Nanobody designs against a Spirochaetales DUF3783 protein

The target is a DUF3783 domain-containing protein from Spirochaetales, possibly a single domain of it.

Target sequence: MNNPVIVMHGFTHEQMISIMRAAKAAAKEAGVDPLSIAFSSSTPTNMEWKLKDLIAEVREEHEYMKKNPPNGGRVV

Starting nanobody, numbered sequentially along the chain: QVQLQESGGGLVQAGGSLRLSCAASGYGSNIRAMGWYRQAPGKEREFVAAILRSGSTNYADSVKGRFTISRDNAKNTVYLQMNSLKPEDTAVYYCAASLQLLPGRDYWGQGTQVTVSS

Here is the predicted structure of the unmutated complex.
Amino acid sequence: MNNPVIVMHGFTHEQMISIMRAAKAAAKEAGVDPLSIAFSSSTPTNMEWKLKDLIAEVREEHEYMKKNPPNGGRVV
Amino acid sequence: QVQLQESGGGLVQAGGSLRLSCAASGYGSNIRAMGWYRQAPGKEREFVAAILRSGSTNYADSVKGRFTISRDNAKNTVYLQMNSLKPEDTAVYYCAASLQLLPGRDYWGQGTQVTVSS
Repeated sequence: MNNPVIVMHGFTHEQMISIMRAAKAAAKEAGVDPLSIAFSSSTPTNMEWKLKDLIAEVREEHEYMKKNPPNGGRVV
Repeated sequence: QVQLQESGGGLVQAGGSLRLSCAASGYGSNIRAMGWYRQAPGKEREFVAAILRSGSTNYADSVKGRFTISRDNAKNTVYLQMNSLKPEDTAVYYCAASLQLLPGRDYWGQGTQVTVSS
């Protein structure tokens, strides 16, 4: 399954948190598992990458964290 | 905390080669994308190359065909092979490690000087 990716650009940290919550709520209403959505943002390190590479990297990190949760817990 | 240590910089003649290394340690360092950035005196720091956890690579146009980024997962080390060096490649080279999944954080090394003489 190709899990959805949302990439944010130009928001503050607090704005990104608020948008993530709203997107998860909207996804639930639309029949999308909110925990399946991988969120990312533009950063100084990734601004020059090809978009396809950023999307693939975020998906791999999301799958890795699901299989290897920090501190023995699930990644939210 | 991820810790990054660059090495391999130095003085080299134009047309020559150098290999930079960046050793990463700390929690989560093995899952992060790694990259090289450089800053010449009086200029902004610029992207050079990145190697993603997937193995995909990205290069700045100015270095394509001359520089190759690679990763040794067993040593948790990223390399930058720099061939056909030009005086304009002179800069401090910084290694970076980053997670793209929020909430991610970028980590930077202290830098290693590369000087290319004409």

Every structure and binding outcome described here is a computational prediction, not a measurement.

The first design makes the mutation I31F in the binder's CDR1, and predicted binding is reduced. Ile31 packs against target Tyr64 and Met65, whereas Phe31 holds no steady contact. The backbone hydrogen bond from binder Arg53 to target Glu57 also disappears. The aromatic ring may fit this spot less well than a compact aliphatic side chain.

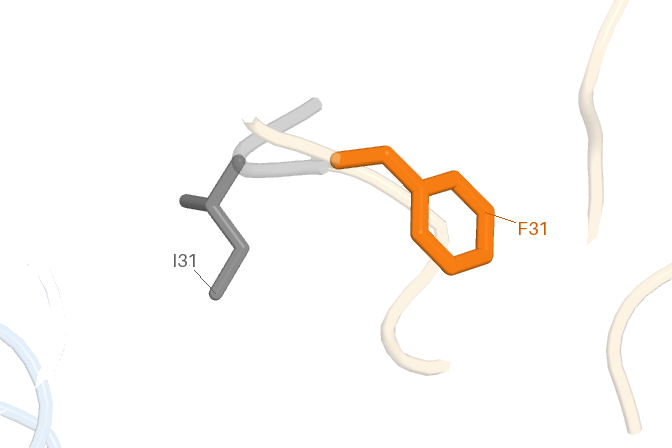
I31F with the old binder laid onto the new pose, the old side chain gray and the new one orange; target residues, blue in the close-ups, are too distant to be drawn here. The close-ups each come from a single predicted structure, whose polar contacts are dashed; the discussion ignores those that don't recur across predictions.

S54P in CDR2 together with L102R in CDR3 is strongly disfavored by the calculation. Binder Ser54 only grazes the target, but Leu102 packs against target Met16, Phe39, Ser40 and Ser41 and pairs its backbone with that of Phe39. The mutant has no reliable pose. A charge on this largely nonpolar patch could be costly, as could a proline constraining CDR2, and the design does not separate the two.

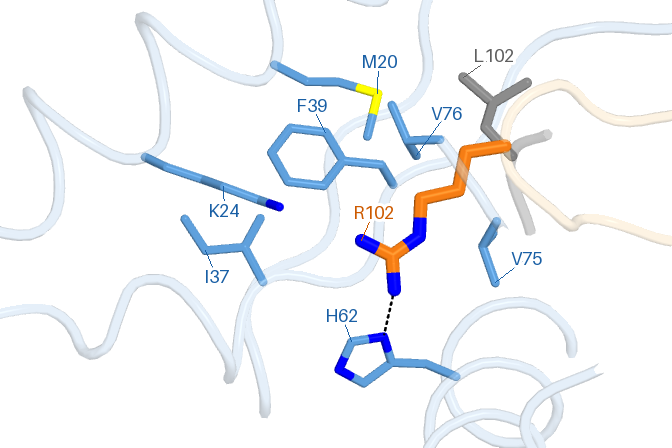
L102R, with target residues including Met20, Lys24, Ile37 and Phe39.

With I31V in CDR1, the nanobody is predicted to bind more weakly. Valine is one carbon shorter than isoleucine and fails to keep the packing on target Tyr64 and Met65. Both a larger and a smaller side chain lose this contact, which suggests a fairly specific fit in the starting pose.

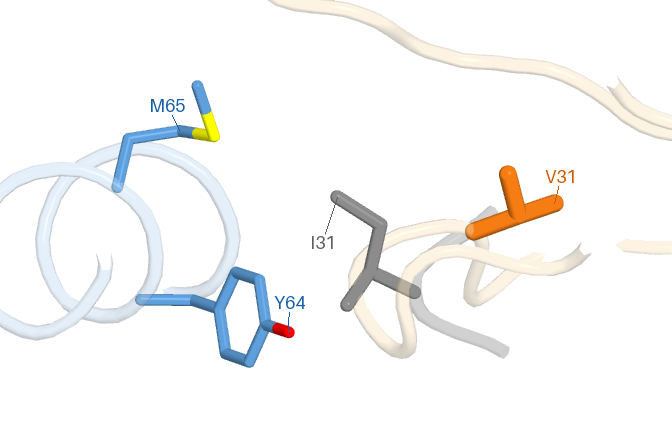
I31V, with target Tyr64 and Met65.

The CDR3 mutation L99Q ranks lower than the starting design. Leu99 lies against target Glu61 and Met65, while the more polar glutamine only brushes Thr43 and Glu61. Binder Arg32 gains a salt bridge to Glu61, but binder Ala50 and Asn58 lose their packing on target Trp49. Glutamine seems to give up leucine's packing without making a firm contact of its own.

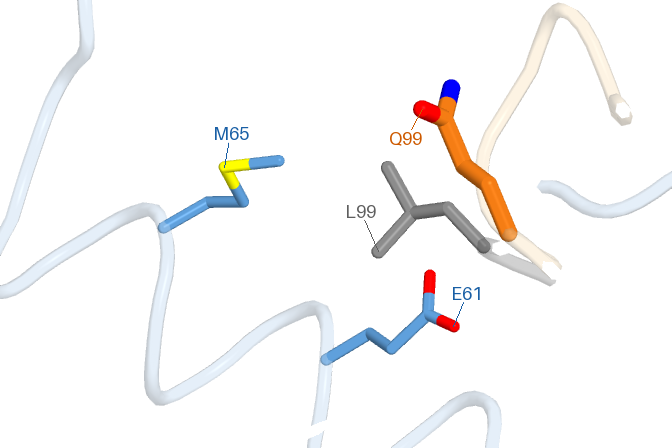
L99Q, with target Glu61 and Met65.

Q100M and L101H, neighbors in CDR3, make binding less likely by the model. Met100 keeps the backbone hydrogen bonds to target Ser40 and Glu61 but cannot replace glutamine's side-chain bond to Asn46. His101 still packs on target Met65, but lacks leucine's packing on Ala38, Glu61 and His62. Either loss could account for the result.

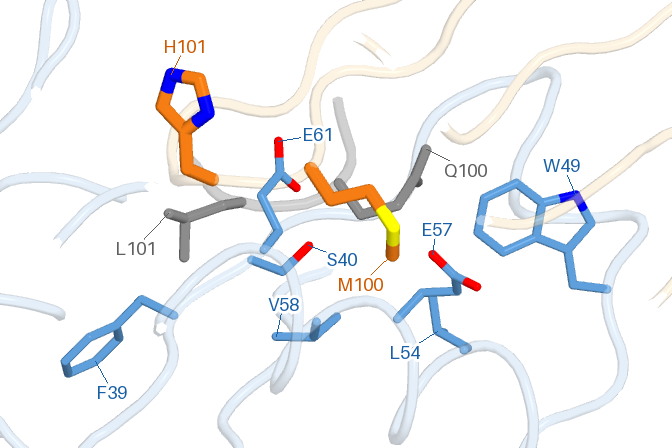
Q100M and L101H, with target residues including Ser40, Trp49, Val58 and Glu61.

Combining A33I in CDR1 with N58W in CDR2 greatly reduces predicted binding. Both original residues rest on target Trp49, and binder Asn58 also hydrogen-bonds to target Asp53 and the Lys50 backbone. The model cannot place the mutant with confidence. Enlarging both side chains may crowd Trp49, though neither mutation can be blamed alone.

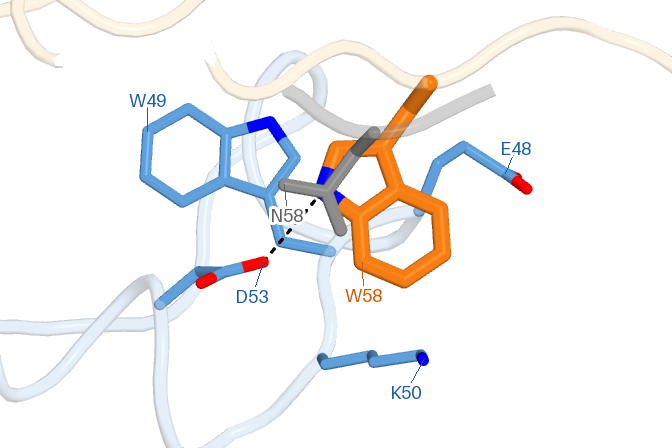
N58W, with target Glu48, Trp49, Lys50 and Asp53.

Pairing I31V in CDR1 with R53I in CDR2 leaves predicted binding about unchanged, so the starting design remains the best so far. Val31 touches target Tyr64 this time. Ile53 keeps the backbone hydrogen bond to target Glu57 and adds packing on Glu57 and Glu60. Since I31V alone ranks lower, R53I appears to compensate, perhaps by lying along the nonpolar stems of these glutamates.

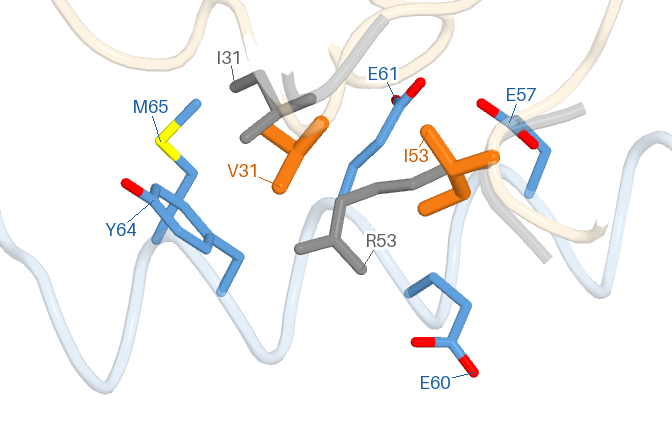
I31V and R53I, with target Glu57, Glu60, Glu61, Tyr64 and Met65.

N58Y in CDR2 improves predicted binding and becomes the best design so far. Like asparagine, the tyrosine packs on target Trp49 and hydrogen-bonds to Asp53 and the Lys50 backbone, and it also reaches Glu48. Elsewhere, binder Tyr27 gains packing on target Tyr64, while binder Ala50 leaves Trp49. Tyrosine probably suits this site because it offers a broad ring while preserving the polar contacts.

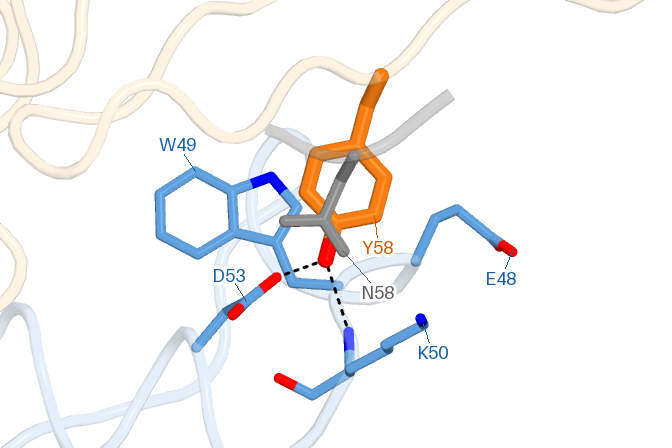
N58Y, with target Glu48, Trp49, Lys50 and Asp53.

Adding S98L and L99S in CDR3 gives a design predicted to bind more tightly still, and both are carried forward. Position 98 touches the target only lightly before and after. Ser99 trades leucine's packing on target Glu61 and Met65 for a hydrogen bond to Glu61. New hydrogen bonds also link the binder's Gly28 backbone to target Tyr64 and binder Ser56 to target Asp53, although binder Leu101 loses some contact. The gain may come from the loops settling differently, and cannot be assigned to one mutation.

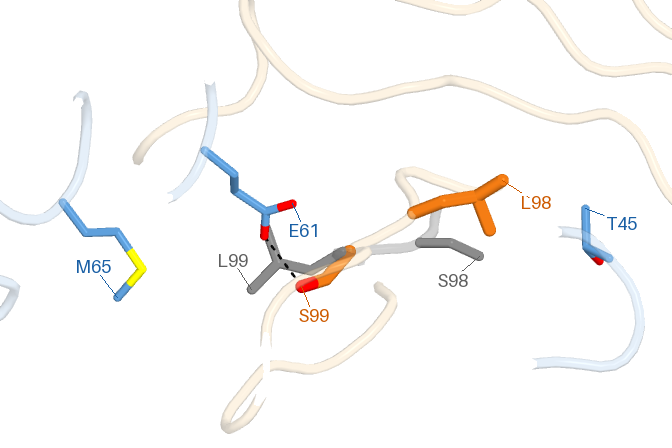
S98L and L99S, with target Thr45, Glu61 and Met65.

Y27F in CDR1 with R53Y in CDR2 ranks about level with the best design so far and is not kept. Phe27 still packs on target Tyr64, Met65 and Asn68, but loses Pro70 and, having no hydroxyl, the hydrogen bond to the Asn68 backbone. Tyr53 gives up arginine's salt bridge to target Glu60 while keeping the packing there and the backbone bond to Glu57. The effects may be small, or may cancel.

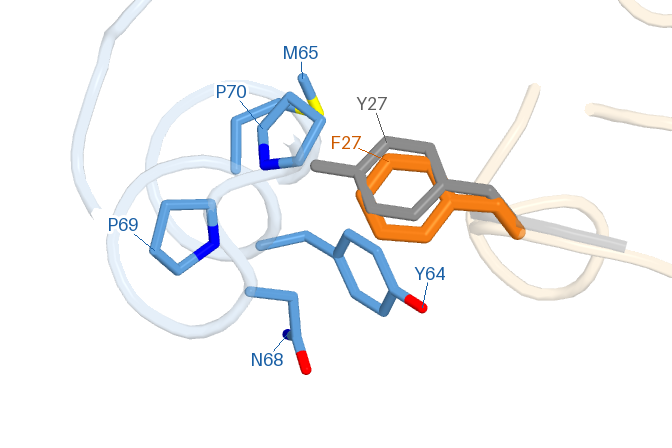
Y27F, with target Tyr64, Met65, Asn68, Pro69 and Pro70.

The calculation disfavors the CDR2 pair L52I and Y58M. Ile52 retains target Trp49 and Asp53 but loses leucine's contact with Glu57. Met58 packs on target Glu48 and Trp49 without tyrosine's hydrogen bonds to Lys50 and Asp53, and binder Ser56 also loses its bond to Asp53. Leaving that aspartate without its partners is a plausible cost, though the mutations are not tested separately.

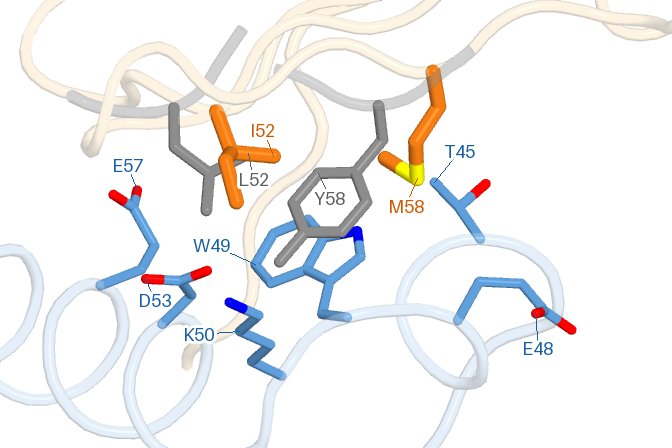
L52I and Y58M, with target residues including Trp49, Lys50, Asp53 and Glu57.

S99P in CDR3 makes little difference to predicted binding and is set aside. Proline lacks serine's hydroxyl and makes only faint contact with target Glu61, while binder Leu101 regains a backbone hydrogen bond to that residue and packing on Ala38. The serine's hydrogen bond therefore seems dispensable, at least when neighboring contacts can adjust.

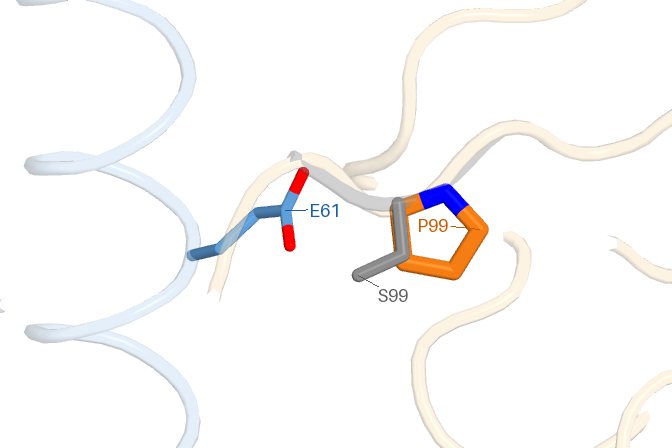
S99P, with target Glu61.

With R53K in CDR2 and L101Y in CDR3, the model finds binding about as likely as before, and neither is kept. Lys53 stays against target Glu60 but loses the salt bridge. Tyr101 preserves leucine's packing on target Glu61, His62 and Met65, reaches Val58, and hydrogen-bonds to His62 and, through its backbone, Glu61. Binder Leu102 meanwhile loses target Met16. There appears to be room for a ring at 101, but the added contacts bring no net gain in this pairing.

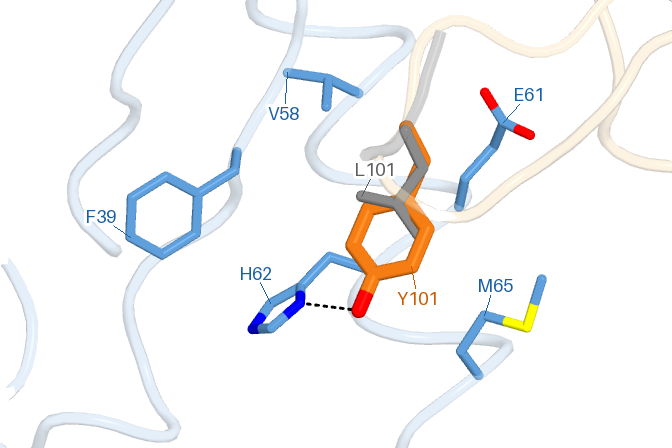
L101Y, with target Phe39, Val58, Glu61, His62 and Met65.

R53Y in CDR2 with P103G in CDR3 ranks higher and becomes the best design so far. Tyr53 again keeps the backbone bond to target Glu57 and the packing on Glu60, without the salt bridge. Pro103 rests on target Met20, whereas Gly103 only skims His13. These contacts do not explain the gain. Glycine may let CDR3 relax, or a benefit of Tyr53 may have been masked earlier by Y27F.

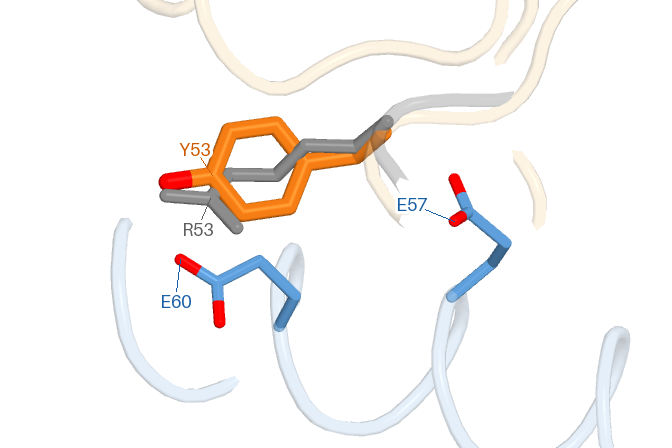
R53Y, with target Glu57 and Glu60.

Predicted binding is essentially unchanged by L102V in CDR3, and leucine stays. Valine makes the same contacts with target Met16, Met20, Phe39 and Ser40, including the backbone pairing with Phe39. A smaller aliphatic side chain seems sufficient for this patch.

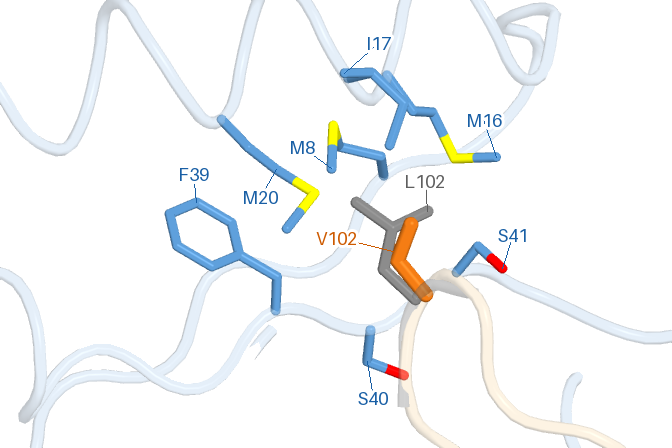
L102V, with target residues including Met16, Met20, Phe39 and Ser40.

The CDR1 mutation N30Y is predicted to weaken binding. Asn30 hardly meets target Tyr64, and the tyrosine packs on both Tyr64 and Met65. However, binder Tyr27 loses its packing on target Tyr64 and Asn68, and binder Gly28 loses its backbone bond to Tyr64. The new ring appears to compete with its own neighbors, a cost that added contacts with target Glu57 do not repay.

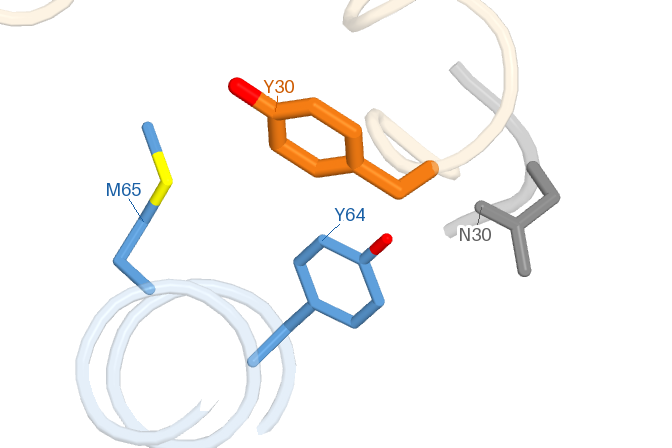
N30Y, with target Tyr64 and Met65.

Q100S in CDR3 ranks lower than the best design so far. Serine keeps the hydrogen bonds to target Ser40, Asn46 and Glu61 but is too short to reproduce glutamine's packing on Trp49, Leu54 and Val58. A new salt bridge from binder Arg32 to target Glu61 does not make up for it. The site seems to need the length of the side chain as well as its polarity.

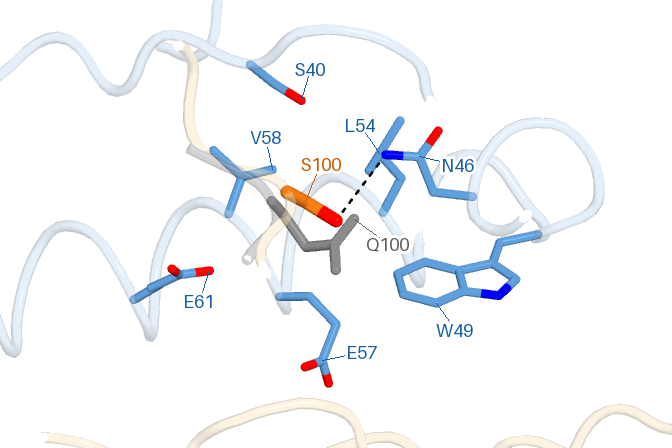
Q100S, with target residues including Ser40, Asn46, Trp49, Leu54 and Val58.

N30G in CDR1 with S56R in CDR2 is neither favored nor disfavored by the calculation, and is not carried forward. Gly30 loses a marginal contact with target Tyr64. Arg56 replaces serine's hydrogen bond to target Asp53 with packing and a salt bridge, but also brings its positive charge close to target Lys50. Attraction and repulsion may offset each other.

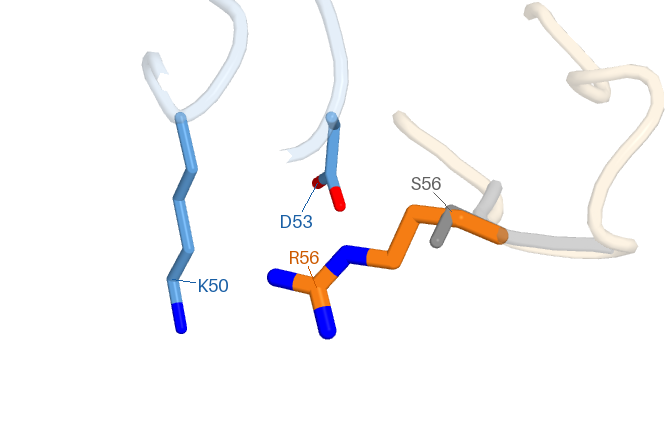
S56R, with target Lys50 and Asp53.

The best design overall carries R53Y, N58Y, S98L, L99S and P103G. It ranks far higher than the starting nanobody, and its interface is predicted with confidence.

Final sequence: QVQLQESGGGLVQAGGSLRLSCAASGYGSNIRAMGWYRQAPGKEREFVAAILYSGSTYYADSVKGRFTISRDNAKNTVYLQMNSLKPEDTAVYYCAALSQLLGGRDYWGQGTQVTVSS

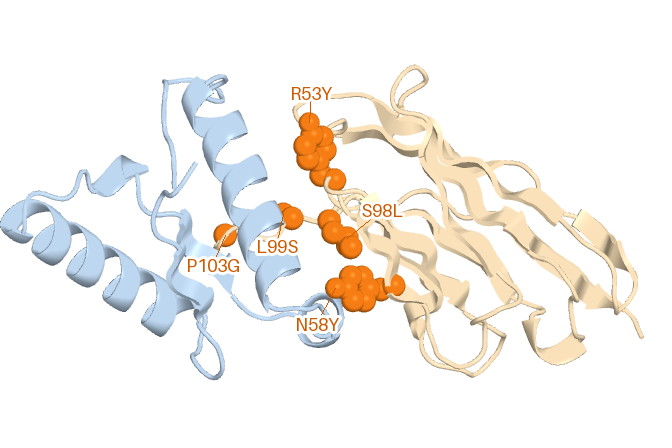
The whole final complex, with the target pale blue, the binder pale orange and the side chains that differ from the start as orange spheres.

The predictions favor a CDR3 that spans the target's strand at Phe39 and Ser40 and its helix around Glu61. Binder position 100 suits glutamine, which both hydrogen-bonds to target Asn46 and packs on Trp49, Leu54 and Val58. Position 101 takes leucine, or apparently tyrosine, against target His62 and Met65. Position 102 takes leucine or valine against target Met16 and Met20, with its backbone paired to Phe39. Serine and proline serve about equally at 99 beside Leu98, and glycine at 103 is favored together with Tyr53.

In CDR2, the calculations favor tyrosine at 58, covering target Trp49 while bonding to Lys50 and Asp53, with binder Leu52 and Ala33 of CDR1 alongside. Binder position 53 holds target Glu57 through its backbone and seems not to need a positive charge. In CDR1, Tyr27, Gly28 and Ile31 gather around target Tyr64, while framework Tyr37 and Phe47 meet target Thr45.

The predictions argue against phenylalanine or valine alone at binder position 31, a bulky ring at 30, glutamine at 99 and a short side chain at 100. They also disfavor, on the evidence of paired mutations only, arginine at 102 with proline at 54, added bulk at both 33 and 58, methionine at 100 with histidine at 101, and isoleucine at 52 with methionine at 58. Throughout, a new contact does not by itself improve predicted binding, and has to be weighed against the contacts it displaces.